Client: The target is a DUF465 domain-containing protein from Alphaproteobacteria: MNDDDDPAELLARLKEEHRLLDEEIERKRASGKADQLELARLKKAKLALKDRIADLDDQITPDIIA

The starting antibody Fv, numbered sequentially along each chain, is: VH: QVQLVQSGAEVKKPGASVKVSCKASGYTFTDYYINWMRQAPGQGLEWMGWIDPLYGVTKYADKFQGRVTFTLDTSISTAYMELSRLRSDDTAVYYCARRDLDDDTLDYWGQGTLVTVSS VL: DVVMTQSPLSLPVTLGQPASISCRSSQSLEDSEGKTDLHWYLQKPGQSPQLLIYKASNRASGVPDRFSGSGSGTDFTLKISRVEAEDVGVYYCMQSLKSPLTFGQGTKLEIK

Co-folded model of the target and the binder:
């Protein structure tokens, strides 16, 4: 399946996953139900996804200045 | 109130190691990453990496990979940074800071620890 | 690495006058949600840095409204509408979009 994904399509998918995760975190926060461990876990996953996005973006548009 | 209190100043010789502590209070220690920065005398700020206090997962800036180690003692809400094979250009004030995961900022900083490396 | 470039590096200002500090990044700081991962810190003499502005334009808690941030993409500005004595120190911009986190060189604000 994903062997056919080009890097630009993967990047777009990861950006969408990041957006959806941000919405889930906001939904849980707004609910007023304070499961702080679960919120912390979700926020850490969001940061990890941001790092993946940044790494992939660097691969697609690398700095080739000598 | 959130507070990060660091260990005192250190004087080291080249080739030695230093371990700086950062004790957190006023919040749930395991809910936020601890980031480490340094600032050479008269210079700007340089990021060294972070640690997740819940699981011990780390990320190190490439410049320090292989020389820096972040560790924890969660029973006393304390993070540690150890820098090995010290050189004179490692002389700096070392800071810990809490990384806010909502806005991805460094919202609370320790007071800094001066590490001087001289022969 | 994302290079952050501040200007001016030295900023003498008369009390009560406005001040403006520029920060430019070597690449866009917009995240996948269109938010800007650009933040401003003040390091007062003898102190550790403190957060002033986050996400380009939001004041941190307790920061007076004479401080404002603006900009997007690669060009950002911190403004102080009326400089007061307690504003003396070194101002840094920082990006948190990509690792390593990187800071500008700093702008030293002084009262002349």
């Amino acid at each position: 399946m994903n062997d056919d994904d080009d890097p630009a399509e993967l990047l777009a998918r990861l950006k969408e996953e990041h957006r959806l995760l941000d919405e889930e975190i906001e939904r849980k926060r707004a609910s007023g139900k304070a499961d702080q461990l679960e919120l912390a876990r979700l926020k850490k996953a969001k940061l990890a996804l941001k790092d993946r996005i940044a790494d992939l973006d660097d691969q697609i548009t690398p700095d080739i200045i000598a | 109130q959130v507070q990060l209190v660091q260990s005192g100043a250190e004087v080291k010789k080249p080739g030695a190691s230093v371990k700086v502590s950062c004790k957190a209070s006023g919040y749930t220690f395991t809910d936020y990453y601890i980031n480490w920065m340094r600032q050479a005398p008269g210079q700007g700020l340089e990021w060294m990496g972070w640690i997740d206090p819940l699981y011990g997962v780390t990320k190190y800036a490439d410049k320090f990979q292989g020389r820096v180690t972040f560790t924890l003692d969660t029973s006393i809400s304390t993070a540690y940074m150890e820098l090995s094979r010290l050189r004179s250009d490692d002389t700096a004030v070392y800071y810990c800071a809490r990384r806010d995961l909502d806005d991805d900022t460094l919202d609370y900083w320790g007071q800094g620890t001066l590490v001087t490396v001289s022969s | 690495d994302v290079v952050m470039t501040q200007s001016p590096l030295s900023l003498p200002v008369t009390l009560g006058q406005p001040a403006s500090i520029s920060c430019r990044s070597s690449q866009s700081l917009e995240d996948s949600e269109g938010k800007t991962d650009l933040h401003w810190y003040l390091q007062k003499p003898g102190q550790s840095p403190q957060l002033l502005i986050y996400k380009a334009s939001n004041r941190a808690s307790g920061v007076p409204d004479r401080f404002s941030g603006s900009g997007s993409g690669t060009d950002f500005t911190l403004k102080i509408s009326r400089v007061e004595a307690e504003d003396v120190g070194v101002y840094y911009c920082m990006q948190s979009l990509k690792s390593p986190l990187t800071f500008g060189q700093g702008t030293k604000l002084e009262i002349k």

Consultant: Every structure, gain, loss and neutral effect discussed here is a computational estimate rather than a measurement.

Client: What happens with heavy I34L and D100S plus light S32W and E33R?

Consultant: The combination is predicted to be advantageous and becomes the reference, the design later swaps build on. Light Ser32 touches target Lys15 and hydrogen-bonds to His18; the larger Trp32 packs against both and reaches Lys50 and Ile53. Light Arg33 removes Glu33's acidic charge near target Asp22, but loses its hydrogen bond to His18 and sits near the positive Lys46. Heavy Ser100 grazes target Leu47, while heavy position 34 makes no steady contact. The broader packing plausibly helps, though no swap is isolated.

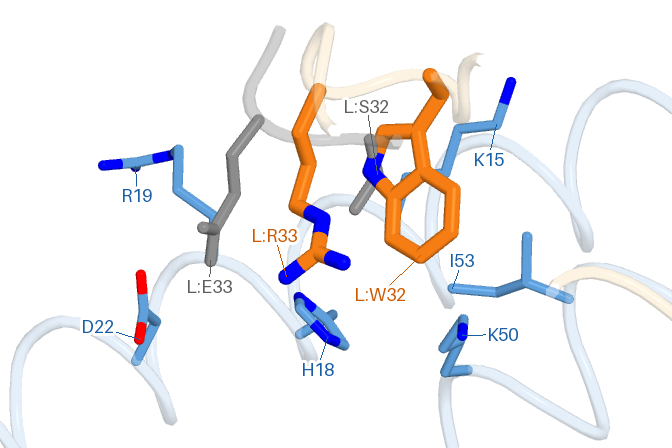
Light S32W and E33R beside target Lys15, His18, Arg19, Asp22, Lys50 and Ile53, with old side chains gray, new ones orange and target residues blue. Each close-up shows one of several predicted models, with close polar atoms joined by dashes; the discussion ignores those that don't recur across predictions.

Client: And light W32F?

Consultant: It is predicted to be tolerated, so the reference keeps light Trp32. Phenylalanine still covers target Lys15, His18 and Ile53 but misses Lys50, while light Arg33 gains a salt bridge to target Asp22. A smaller ring seems sufficient here.

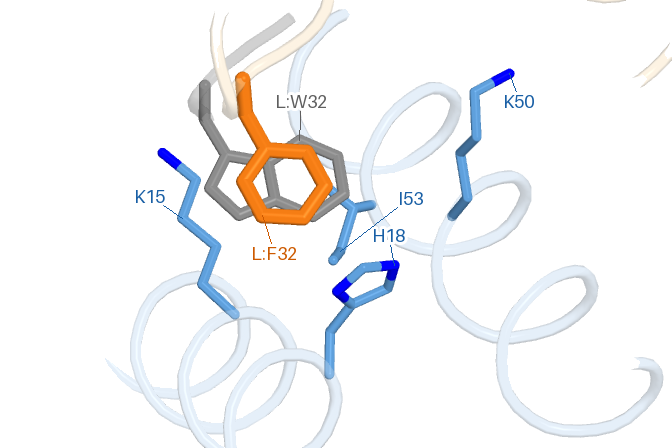
Light W32F with target Lys15, His18, Lys50 and Ile53.

Client: What about heavy L101Y with light D37W?

Consultant: That pair is predicted to be damaging. Heavy Tyr101 keeps leucine's packing against target Ala40, Lys43 and Lys44, adding Leu47. Light Trp37 rests against target Lys50 but cannot reproduce aspartate's salt bridge, a possible source of the cost.

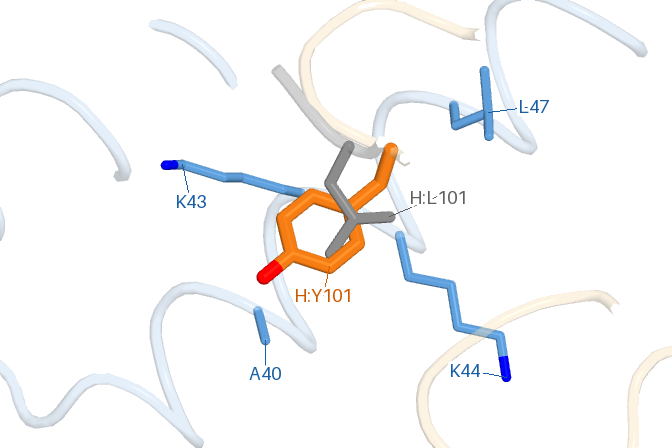
Heavy L101Y with target Ala40, Lys43, Lys44 and Leu47.

Client: How do heavy Y33F and light R33S fare?

Consultant: Together they are predicted to be advantageous, and both enter the reference. Without the hydroxyl, heavy Phe33 retains target Lys44 and Leu47 and also meets Ala48. Light Ser33 gives up contact with target His18 but removes the positive charge near Lys46. Better nonpolar fit, less repulsion or both could contribute.

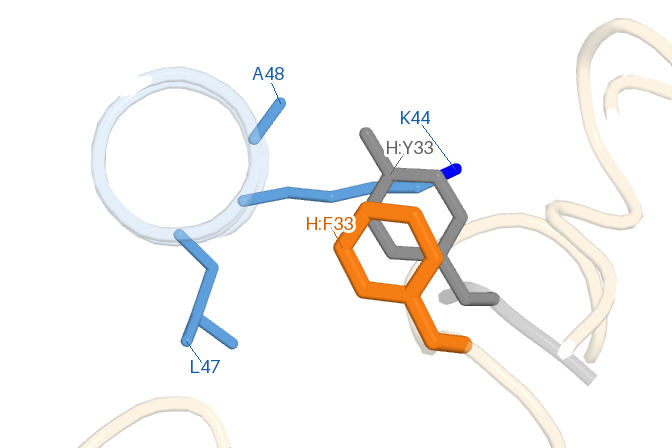
Heavy Y33F with target Lys44, Leu47 and Ala48.

Client: And heavy Y32D and D102Y with light L97M and S99R?

Consultant: This variant is predicted to be severely damaging. Heavy Tyr102 packs against target Arg29 and Lys43 but forfeits aspartate's salt bridge to Lys43. Light Arg99 replaces a hydrogen bond to target Asp51 with bridges to Asp51 and Asp55, yet heavy Lys59 loses those same partners. The other swapped positions only brush the target. Lost charge pairing may outweigh the gains.

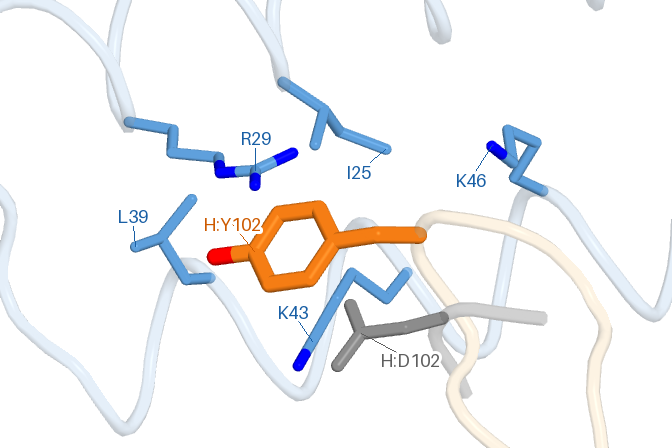
Heavy D102Y among target residues including Arg29, Lys43 and Lys46.

Client: What of heavy R99N and L101I?

Consultant: They are predicted to be damaging, although heavy Asn99 still meets target Leu47 and heavy Ile101 keeps leucine's partners. Elsewhere, light Trp32 loses its hydrogen bond to target His18, and light Lys98 leaves target Ala54. These small changes don't clearly explain the result.

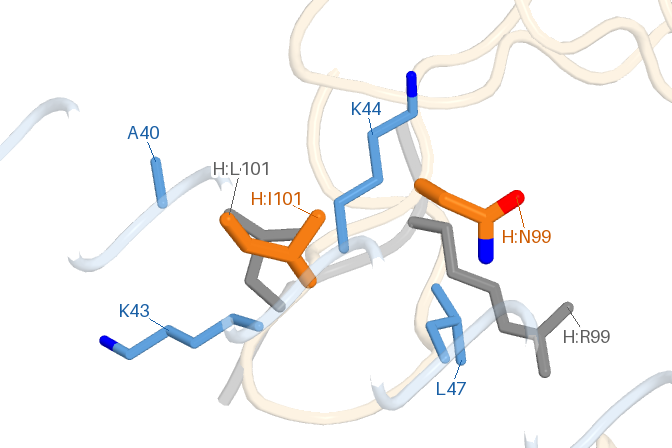
Heavy L101I and R99N with target Ala40, Lys43, Lys44 and Leu47.

Client: Heavy Y32R by itself?

Consultant: That swap is predicted to be damaging. Tyrosine only skims target Lys44, and arginine finds no lasting partner, so the contacts offer little explanation.

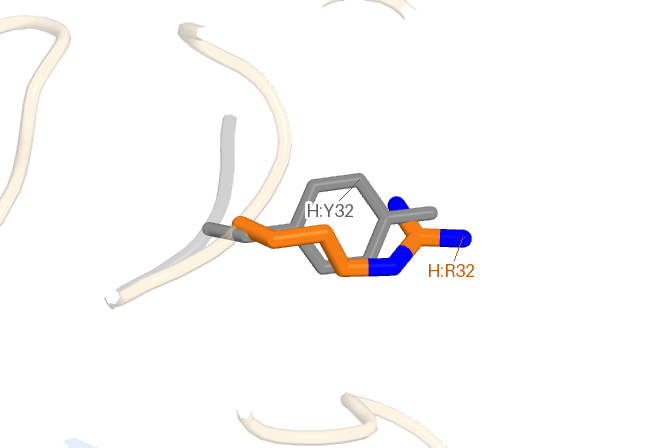
Heavy Y32R, with no target residue close enough to draw.

Client: How about heavy L101V with light W32Y, L97T and K98N?

Consultant: The set is predicted to be damaging. Light Asn98 loses lysine's salt bridges to target Asp57 and Asp58, and light Tyr32 no longer reaches target Lys50. Heavy Val101 trades target Ala40 for Leu47, while light position 97 stays marginal. The missing bridges are a plausible cause, but not an isolated one.

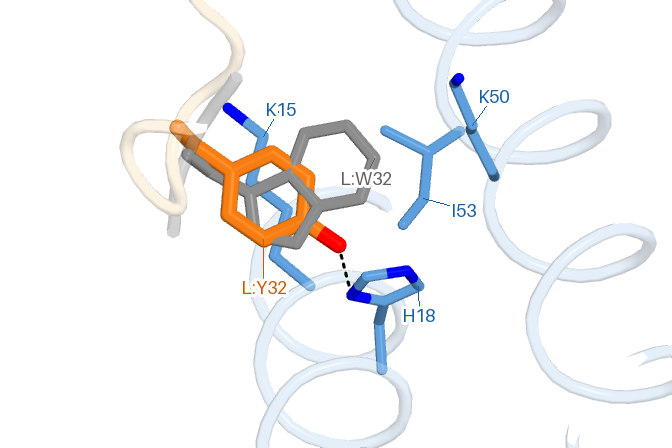
Light W32Y with target Lys15, His18, Lys50 and Ile53.

Client: What does heavy D52Y do?

Consultant: On its own, it is predicted to be severely damaging. Heavy Asp52 forms a salt bridge with target Lys44; with tyrosine, the binder cannot be placed reliably. This suggests the site needs the negative charge, the small size or both.

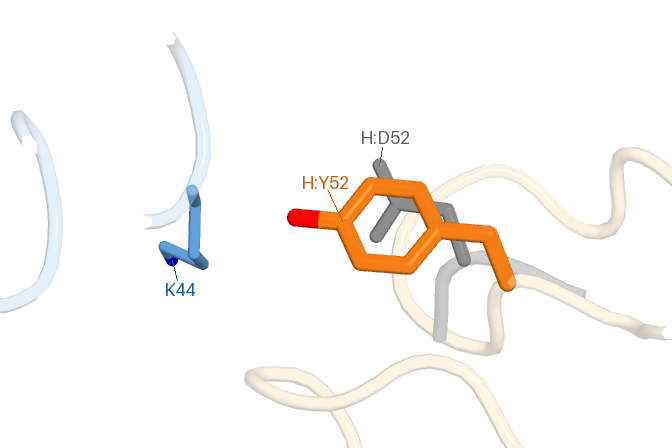
Heavy D52Y with target Lys44.

Client: And heavy D52M with heavy D104E?

Consultant: This pairing is predicted to be damaging. Heavy Met52 loses the bridge to target Lys44. Heavy Glu104 preserves aspartate's packing against target Leu47 and its bridge to Lys50, though the backbone hydrogen bond between light Ser96 and that lysine disappears. Losing heavy Asp52 is again suspect, but the longer glutamate may contribute.

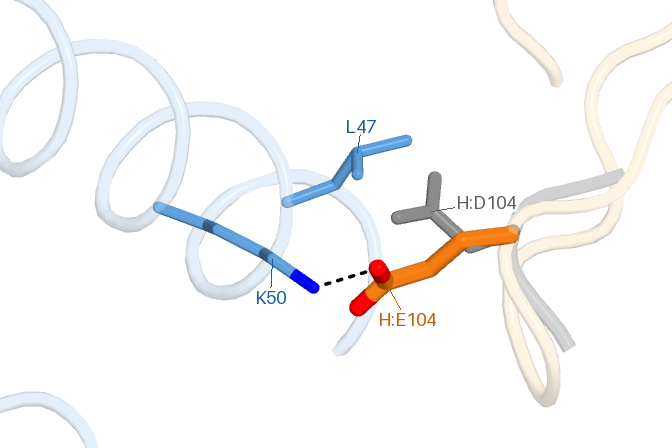
Heavy D104E with target Leu47 and Lys50.

Client: What about heavy S100L and D104Q?

Consultant: They are predicted to be severely damaging, and no dependable binding arrangement emerges. Neutral glutamine cannot keep heavy Asp104's salt bridge to target Lys50, and leucine adds bulk where heavy Ser100 grazes target Leu47. Either could be responsible.

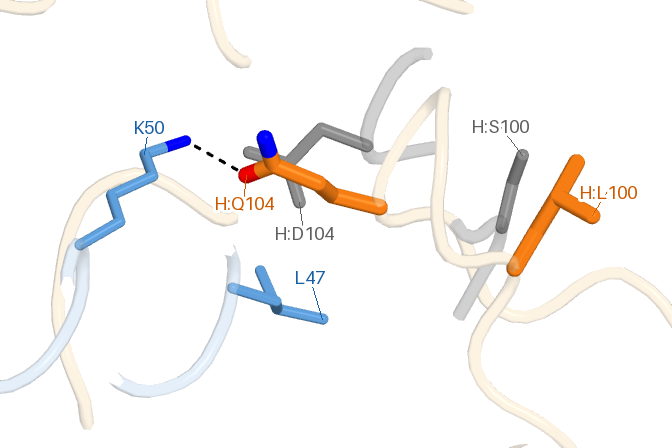
Heavy D104Q and S100L with target Leu47 and Lys50.

Client: And heavy R99V?

Consultant: Valine is predicted to be tolerated, leaving the reference unchanged. It gives up most of arginine's packing against target Leu47 but removes a positive charge near Lys50, so the effects may cancel.

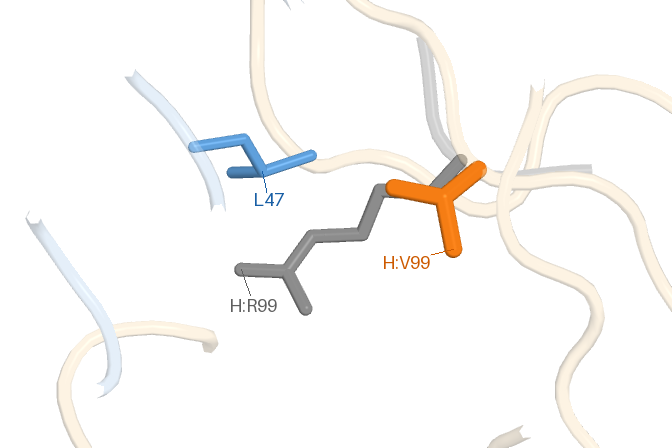
Heavy R99V with target Leu47.

Client: How do heavy D52Y, R99K and L101R fare with light K35Y?

Consultant: The variant is predicted to be severely damaging, with a placement too uncertain to assign contacts. It removes heavy Asp52's bridge to target Lys44 and introduces a positive charge where heavy Leu101 lies against target lysines. Light Lys35 has only a glancing contact with target Asp22 to lose. Given its effect alone, heavy D52Y could suffice.

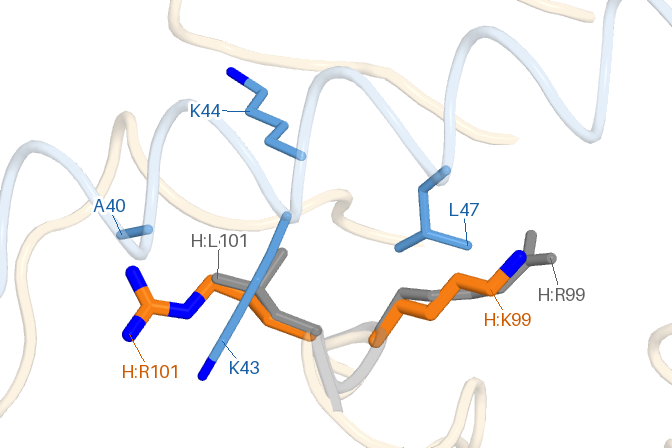
Heavy L101R and R99K laid onto the reference pose, with target Ala40, Lys43, Lys44 and Leu47.

Client: What happens with light L101R?

Consultant: This swap is predicted to be advantageous and joins the reference. Leucine has no steady target contact, whereas arginine forms a salt bridge with target Asp51. Heavy Arg99 also pairs with that aspartate as heavy Lys59 lets go. A long, positive side chain appears well suited to reaching this acid.

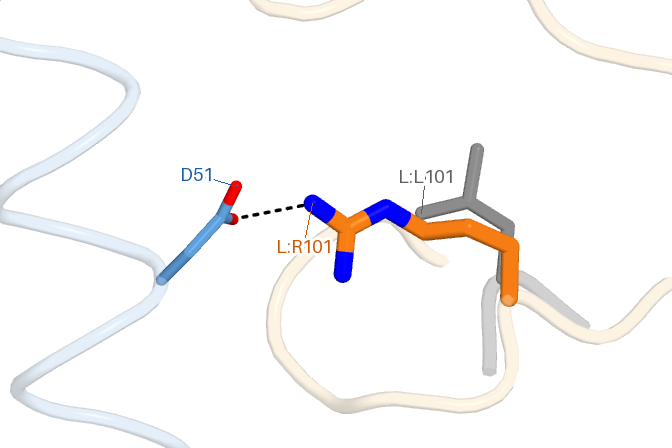
Light L101R with target Asp51.

Client: And heavy L34I with light W32F, K98L and R101P?

Consultant: Collectively they are predicted to be severely damaging. Light Leu98 and Pro101 abandon the bridges to target Asp57, Asp58 and Asp51. Light Phe32 loses target Lys50 and the hydrogen bond to His18, while heavy position 34 remains out of contact. Since light W32F is tolerated in an earlier reference, the lost charges seem the likelier cause.

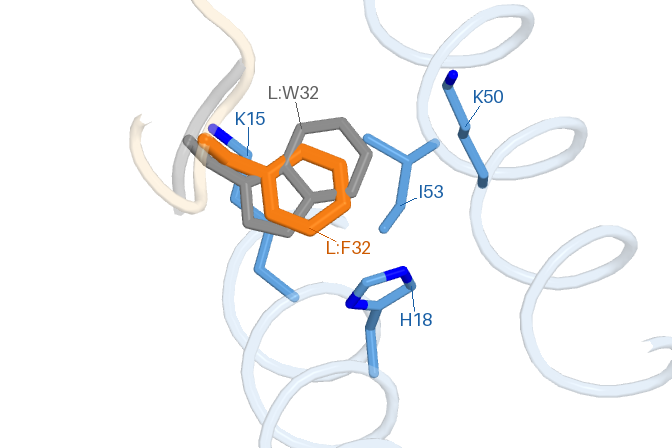
Light W32F with target Lys15, His18, Lys50 and Ile53.

Client: What about heavy T30I?

Consultant: It is predicted to be tolerated and is not carried forward. This position hydrogen-bonds to target Lys44 through its backbone, which isoleucine preserves.

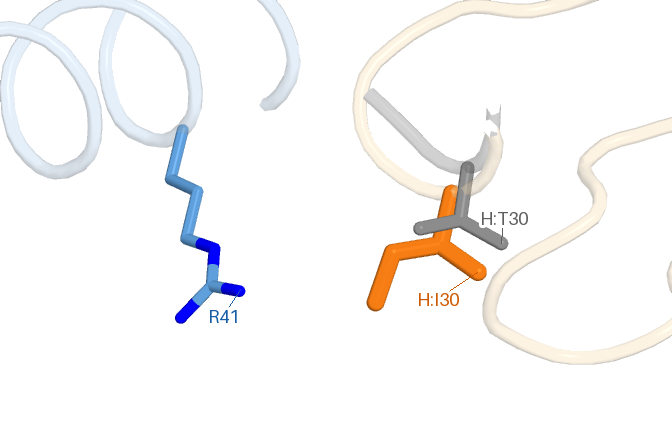
Heavy T30I with target Arg41.

Client: Which design is best overall?

Consultant: The one carrying heavy Y33F, I34L and D100S with light S32W, E33S and L101R, together predicted to be strongly advantageous over the start: VH: QVQLVQSGAEVKKPGASVKVSCKASGYTFTDYFLNWMRQAPGQGLEWMGWIDPLYGVTKYADKFQGRVTFTLDTSISTAYMELSRLRSDDTAVYYCARRSLDDDTLDYWGQGTLVTVSS VL: DVVMTQSPLSLPVTLGQPASISCRSSQSLEDWSGKTDLHWYLQKPGQSPQLLIYKASNRASGVPDRFSGSGSGTDFTLKISRVEAEDVGVYYCMQSLKSPRTFGQGTKLEIK

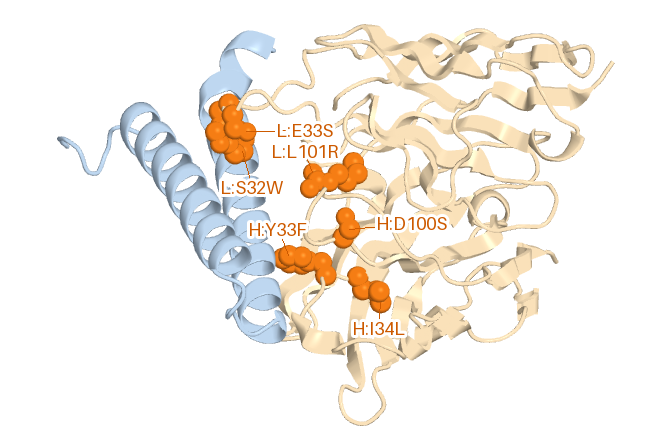
The final complex, with the target pale blue, the binder pale orange and side chains that differ from the start as orange spheres.

Client: So what does this target want from a binder?

Consultant: The predictions favor matching the charges along its helical surface. Acids at heavy 52, 102 and 104 meet target Lys44, Lys43 and Lys50 respectively, with light Asp37 also pairing with that last lysine. Long, positive side chains suit the acidic stretch: light Arg101 for target Asp51, and light Lys98 for target Asp57 and Asp58.

For packing, they favor an aromatic ring at light 32 against target Lys15, His18 and Ile53, phenylalanine at heavy 33 over target Leu47 and Ala48, and leucine at heavy 101 beside target Ala40. They argue against trading salt bridges for neutral bulk, most directly at heavy Asp52, and against arginine in place of heavy Tyr32. Preferences drawn only from combined swaps remain less certain.